The target is a DUF952 domain-containing protein from Endogonaceae.

Target sequence: MPEPVPSPAHLFKIILPSPQLLKSSPGTVFPPAPLDVASGYIHFSTAAQTPVTAERFFADSSEIWVLKVRYAGEVKDKTRWEGVVHKEDGNAGIEYFPHVYGDFRMKDVSDVAKLTKNAQNVWVFPDGWLE

Starting minibinder sequence: NELEKEMKKLLDKVLSRDFSDEIKKVFRKLKKKVAELLREDKEEQAMYAFDRYAQELQNLAEEKEGEDDSDEYDEAISLLFSIIKEFVRLMRQ

All structures and binding outcomes described here are computed predictions, and none comes from an assay.

## Mutant 1: E43V+Y48W

In the starting binder, E43 makes no lasting target contact, while Y48, on helix 3, lies against target H43, F57 and F97. Given E43V+Y48W, predicted binding rises, and the mutant becomes the incumbent. W48 keeps those neighbours and adds target T53, while V43 stays out of contact. The larger ring probably fills this aromatic patch better, although the edits are not separated.

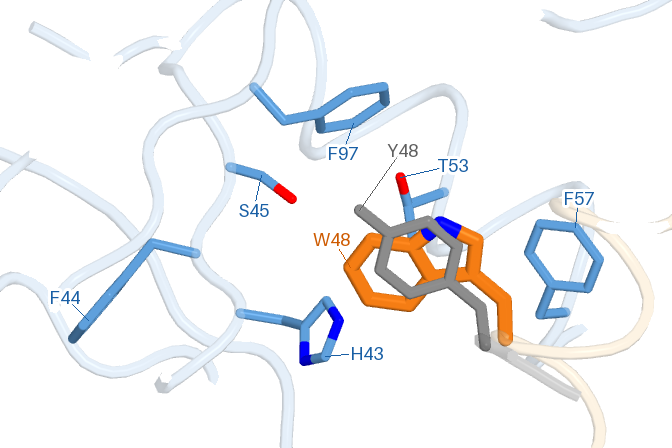
Y48W beside target H43, T53, F57 and F97, with the old side chain gray, the new one orange and target residues blue. Dashes in these pictures mark polar contacts in a single prediction; some don't hold up in repeat predictions, and the text doesn't count them.

## Mutant 2: R52Y+Q58Y

Binder R52 touches target F58, forms a salt bridge with D60 and hydrogen-bonds to S61; binder Q58 rests on target P34. With R52Y+Q58Y, modelled binding worsens greatly. Y52 reaches target L16, F57, F58 and S61 but forfeits the salt bridge, and Y58 leaves P34. The bulky rings may suit these positions poorly.

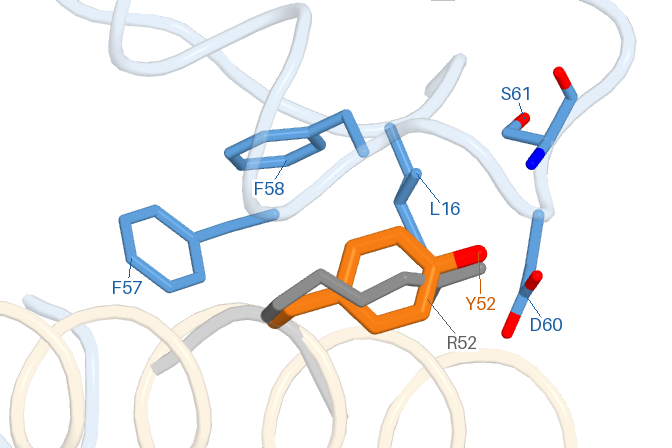
R52Y among target L16, F57, F58, D60 and S61.

## Mutant 3: A49M+Q55M+N59K

Binder A49 grazes target F57. Binder Q55 hydrogen-bonds to the backbone of target I14 and L16, and binder N59 to that of target P17. The computed verdict on A49M+Q55M+N59K is a large loss. M49 meets target F57, M55 meets L16 and F58, and K59 meets L16, but the backbone bonds vanish. Nonpolar contact apparently cannot replace the amides that satisfied this stretch of backbone.

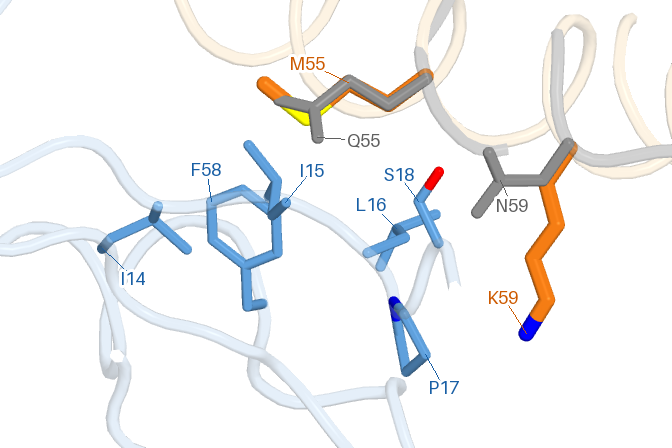
Q55M and N59K near target I14, L16, P17 and F58.

## Mutant 4: A54V+I84Y+R92P

Binder A54 touches target P34, binder I84 touches target P34 and L35, and binder R92 hydrogen-bonds to the backbone of target S39. Given these edits, predicted binding drops steeply. The binder cannot be placed reliably, so its new contacts are unknown. Crowding around P34 is plausible, as is disruption from proline, which lacks arginine's hydrogen-bond donors.

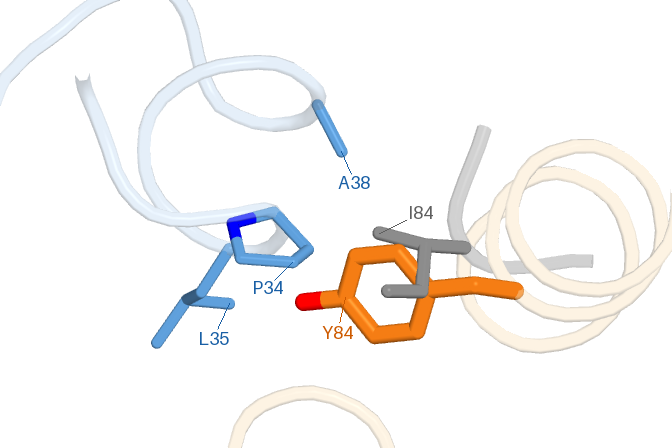
I84Y with target P34, L35 and A38.

## Mutant 5: M47S+I84R

Binder M47 lies against target L35 and H43, and binder I84 against target P34 and L35. Under M47S+I84R, modelled binding becomes much worse. S47 loses contact, while R84 retains target L35 and hydrogen-bonds to S39 but leaves P34. Replacing hydrophobic side chains with polar ones probably leaves this nonpolar surface poorly covered.

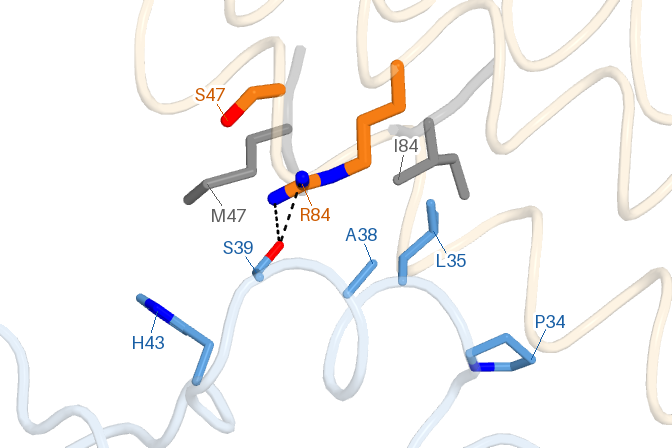
I84R and M47S around target P34, L35, S39 and H43.

## Mutant 6: W48Y+E56Q

Binder W48 contacts target H43, T53, F57 and F97, whereas binder E56 only brushes target L16. The prediction for W48Y+E56Q is a loss. Y48 holds only target T53 and F57, and Q56 remains marginal. Together with mutant 1, this suggests that tryptophan fits better than tyrosine.

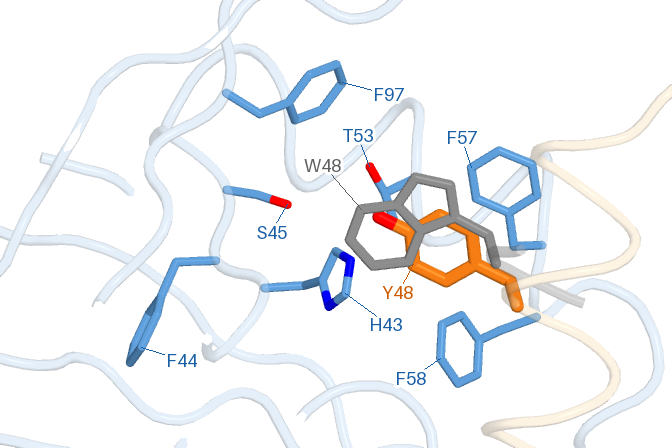
W48Y against target H43, T53, F57 and F97.

## Mutant 7: Q58E+R92Q

Binder Q58 sits on target P34, and binder R92 bonds to the backbone of target S39. Given Q58E+R92Q, predicted binding falls sharply. E58 still touches P34, but Q92 scarcely reaches S39. Glutamine may be too short to keep the bond, and the added negative charge could also contribute.

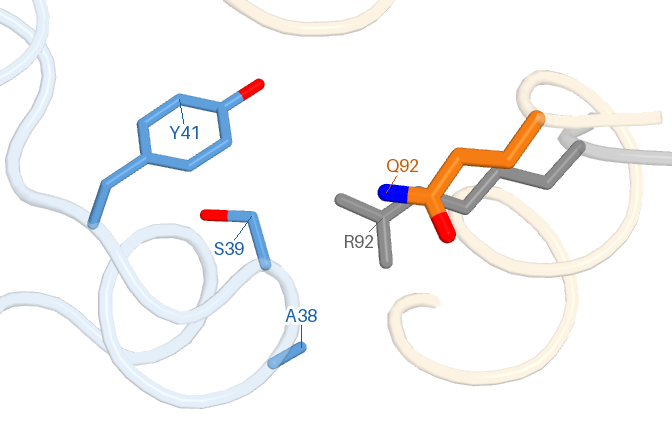
R92Q near target A38, S39 and Y41.

## Mutant 8: L37F+E44K+Q55E

Binder L37 skims target F57, binder E44 touches target V84, and binder Q55 bonds to the backbone of target I14 and L16. With these edits, modelled binding worsens greatly. No dependable arrangement of the complex emerges, so contacts cannot explain the result. One possibility is that glutamate, unlike glutamine, cannot donate a hydrogen bond to a backbone carbonyl.

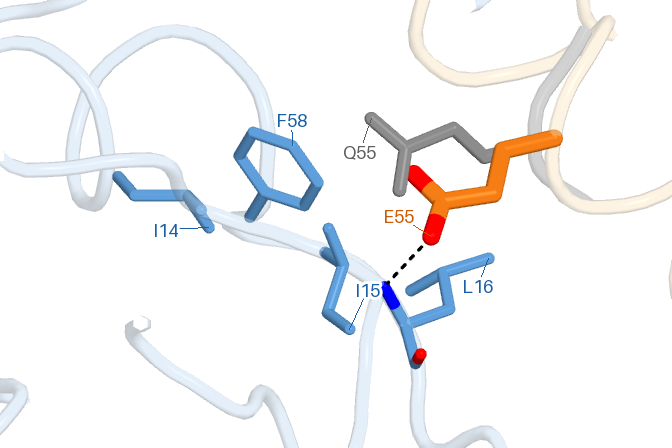
Q55E alongside target I14, I15, L16 and F58.

## Mutant 9: D51E+E62Q

Binder D51 touches target L35 and lies near the like charge of D36; binder E62 contacts target Q20. The computed verdict on D51E+E62Q is a large loss. E51 gains a salt bridge with target K13 and contact with A33, yet remains near D36, while Q62 largely withdraws from Q20. A longer acid may fit poorly here, but the contacts do not clearly account for so large a decline.

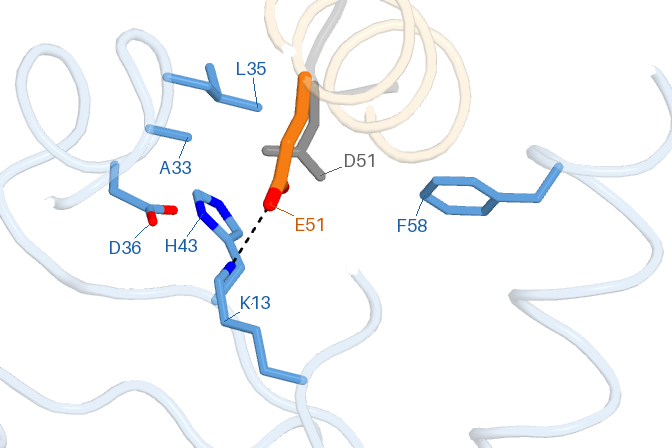
D51E among target K13, A33, L35 and D36.

## Mutant 10: E40D+W48L+Y53A

Binder E40 has no steady partner, binder W48 occupies the target's aromatic patch, and binder Y53 hydrogen-bonds to target D60. Given these edits, predicted binding drops. L48 reaches only target F57, and neither A53 nor D40 engages the target. Leucine's smaller surface and the missing tyrosine hydroxyl are both plausible causes.

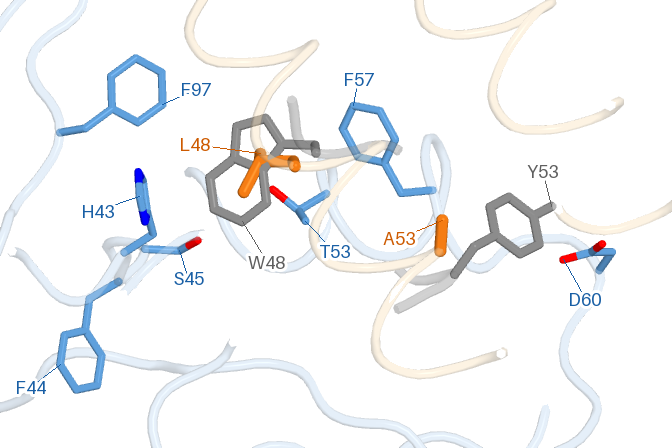
W48L and Y53A with target H43, F57, D60 and F97.

## Mutant 11: K9E+D51S

Binder K9, on helix 1, has no lasting target contact, and binder D51 sits against target L35, close to D36. With K9E+D51S, modelled binding improves, and this mutant becomes the incumbent. S51 keeps the contact with L35 and hydrogen-bonds to its backbone, while E9 remains unengaged. Elsewhere, binder K33 pairs with target D60, and binder E44 shifts from target V84 to F57. A small, neutral hydroxyl probably helps by adding a bond while removing repulsion from target D36, though K9E is not tested separately.

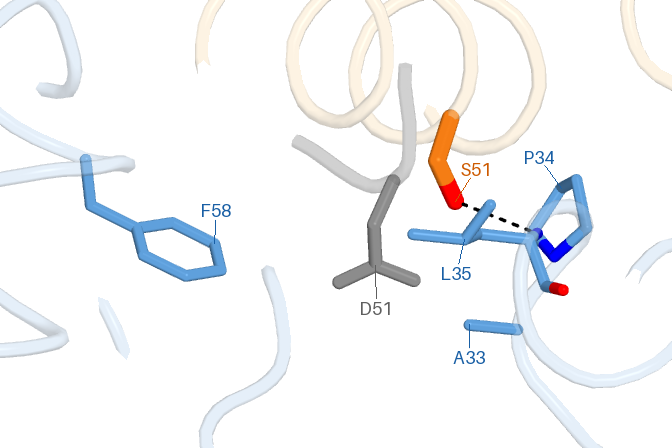
D51S beside target A33, P34, L35 and F58.

## Mutant 12: W48I+Q55V+F81I

In the incumbent, W48 contacts target L35, H43, F57 and F58, Q55 touches target L16, and F81 covers target P34 and V37. The prediction for W48I+Q55V+F81I is a large loss. I48 keeps only target F57, and I81 just grazes P34, although V55 touches both L16 and P34. Branched aliphatic side chains seem unable to cover the surfaces that the rings did.

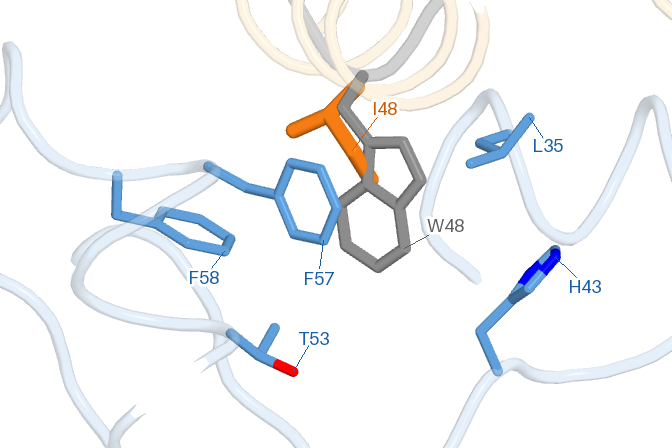
W48I against target L35, H43, F57 and F58.

## Mutant 13: E44I+I84L+R92L

Binder E44 touches target F57 and hydrogen-bonds to H86, binder I84 contacts target L35 and A38, and binder R92 bonds to target S39. Given these edits, predicted binding drops steeply. I44 keeps only F57, L84 meets P34 and A38, and L92 disengages. The lost hydrogen bonds are likelier causes than the conservative edit at 84.

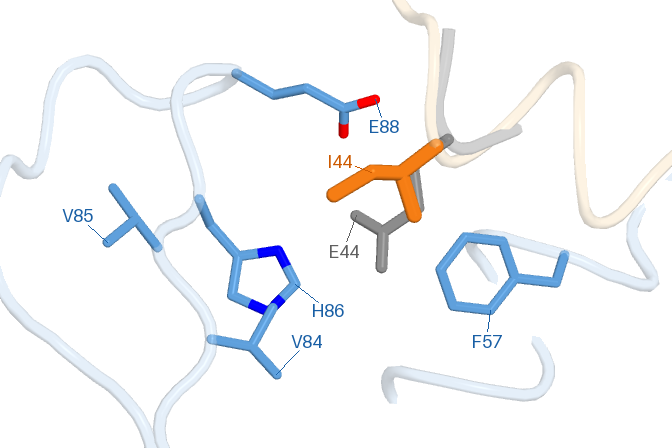
E44I near target F57, H86 and E88.

## Mutant 14: K42L+E62L+F81Y

Binder K42 brushes target E88, binder E62 touches target Q20, and binder F81 lies on target P34 and V37. Under these edits, modelled binding becomes much worse. L42 meets E88, L62 recedes from Q20, and Y81 keeps the same neighbours. These modest shifts explain little, although a hydroxyl on a nonpolar surface or a leucine beside an acid could be unfavourable.

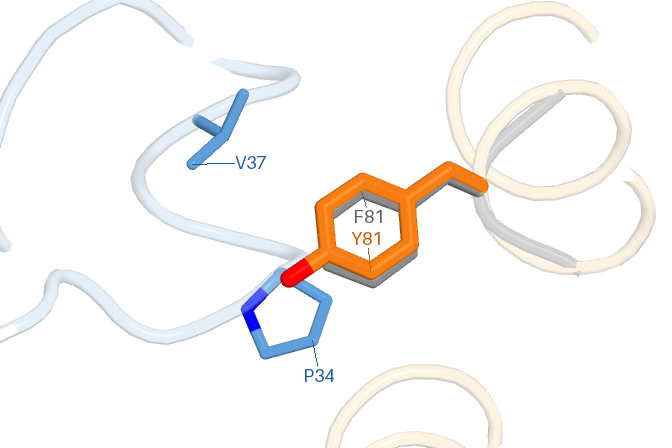
F81Y against target P34 and V37.

## Mutant 15: E44D+Q45Y+E62A

Binder E44 engages target F57 and H86, binder Q45 touches target R56 and F57, and binder E62 touches target Q20. The computed verdict on E44D+Q45Y+E62A is a large loss. D44 only skims target V85, Y45 keeps R56 alone, and A62 makes no contact. Binder S51 and R52 also lose their bonds to the target backbone, which suggests that helix 3 sits less well as a whole.

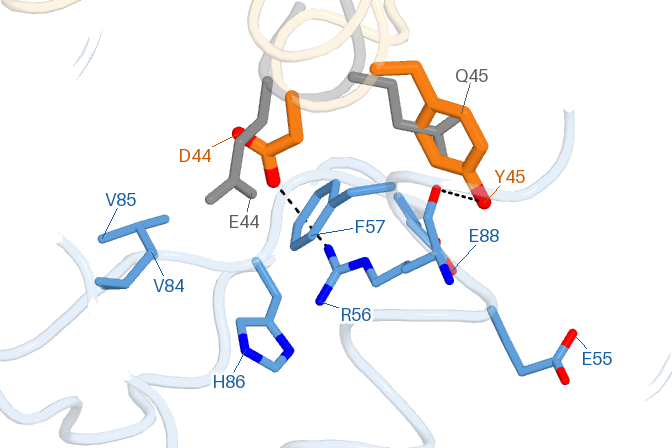
Q45Y and E44D around target R56, F57, V85 and H86.

## Mutant 16: K85E+V88Y

Binder K85 lightly touches target A38, and binder V88 lightly touches target L35 and A38. Given K85E+V88Y, predicted binding drops. E85 disengages and Y88 spreads over target L35, A38 and S39, but binder R92 loses its bond to S39. The ring may gain its contacts by displacing the arginine.

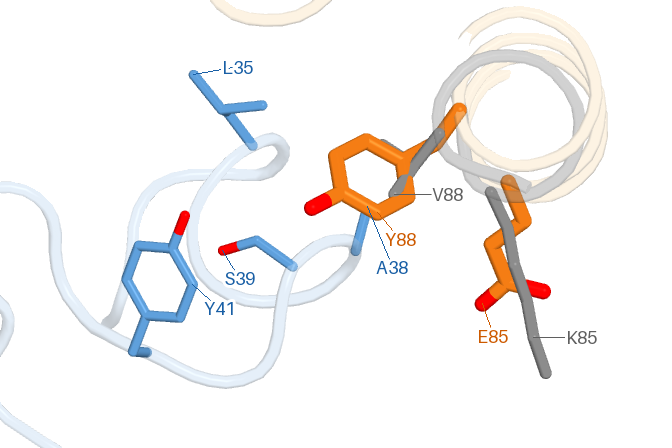
V88Y and K85E beside target L35, A38 and S39.

## Mutant 17: K29Q+R52N+I84L

Binder K29 has no steady partner. Binder R52 now bonds to the backbone of target F57 and touches F58, and binder I84 contacts target L35 and A38. With K29Q+R52N+I84L, modelled binding improves, and the mutant becomes the incumbent. N52 preserves the arginine's contacts, L84 adds target P34, and Q29 stays unengaged. A short amide may make the same bond with less flexibility to lose, and leucine may fit more closely. No edit can be credited alone, particularly as I84L also appears in the unfavourable mutant 13.

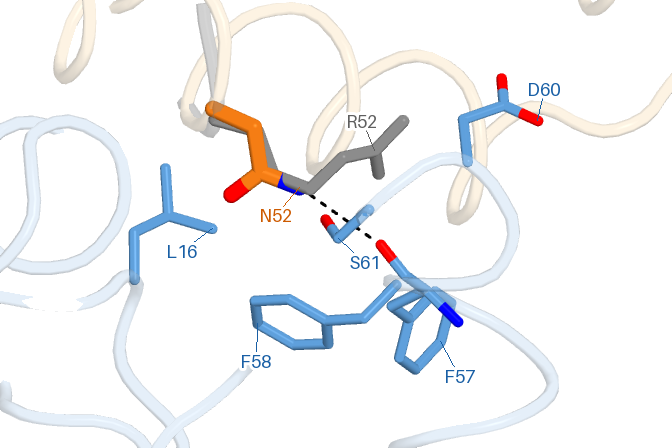
R52N beside target F57, F58 and D60.

## Mutant 18: K8R+D12E+Q45H

Binder K8 and D12 make no lasting target contact, while binder Q45 touches target F57. The prediction for K8R+D12E+Q45H is essentially no change, and the incumbent stays. R8 and E12 remain unengaged. H45 keeps F57 and hydrogen-bonds to target E88 and the backbone of R56, but binder E44 loses a salt bridge with R56. These changes may offset each other.

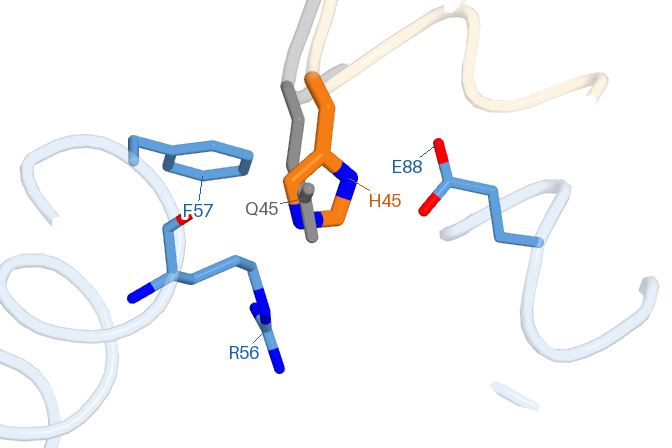
Q45H among target R56, F57 and E88.

## Mutant 19: K42Y+E44D

Binder K42 grazes target E88. Binder E44 pairs with target R56, touches F57, hydrogen-bonds to H86 and lies near the like charge of E88. Given K42Y+E44D, predicted binding stays about level, and the incumbent is retained. Y42 makes no contact and D44 keeps only F57. Relief of repulsion may balance the lost bonds, and E44D alone now seems an unlikely explanation for mutant 15.

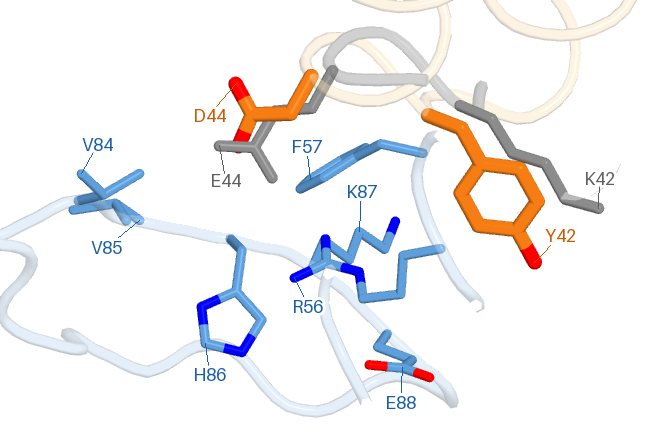
E44D and K42Y near target R56, F57, H86 and E88.

## The resulting design

The best design overall is mutant 17, which carries K9E+K29Q+E43V+Y48W+D51S+R52N+I84L. Its interface is modelled with confidence, and it is predicted to bind far better than the starting binder.

Final sequence: NELEKEMKELLDKVLSRDFSDEIKKVFRQLKKKVAELLREDKVEQAMWAFSNYAQELQNLAEEKEGEDDSDEYDEAISLLFSILKEFVRLMRQ

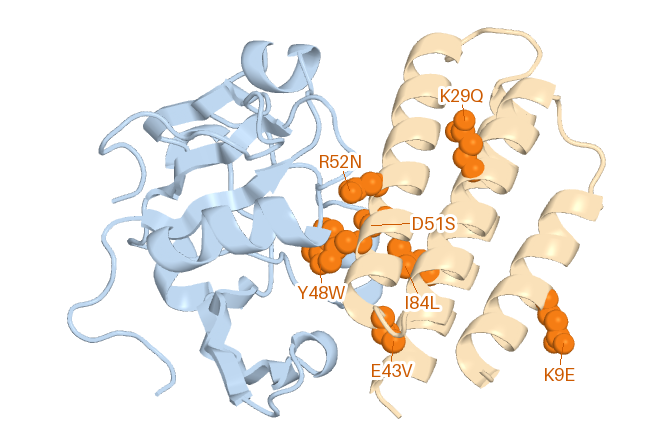
The whole final complex, with the target pale blue, the binder pale orange and side chains that differ from the start shown as orange spheres.

## What the target wants from a binder

Because every mutant combines edits, preferences at individual positions remain inferences. On binder helix 3, the predictions favor tryptophan at 48, spanning target L35, H43, F57 and F58, with methionine at 47 against target L35. They also favor compact, neutral hydrogen-bonding side chains: serine at 51 for the backbone of target L35, and asparagine at 52 for that of target F57. Glutamine at 55, beside target L16, and glutamate at 62, near target Q20, appear worth keeping, since every mutant replacing either is predicted to bind much worse.

On binder helix 4, the predictions favor phenylalanine at 81, leucine at 84 and a modest side chain such as valine at 88, covering target P34, L35, V37 and A38. Arginine at 92 supplies the reach to bond with the backbone of target S39. Binder positions 42, 44 and 45 tolerate some substitutions, and extra contacts there bring no predicted gain.

The predictions disfavor smaller side chains at binder position 48, an acid at 51 beside target D36, and polar or bulky replacements facing target P34 and L35. They also weigh against trading hydrogen bonds to the target backbone for nonpolar contact alone.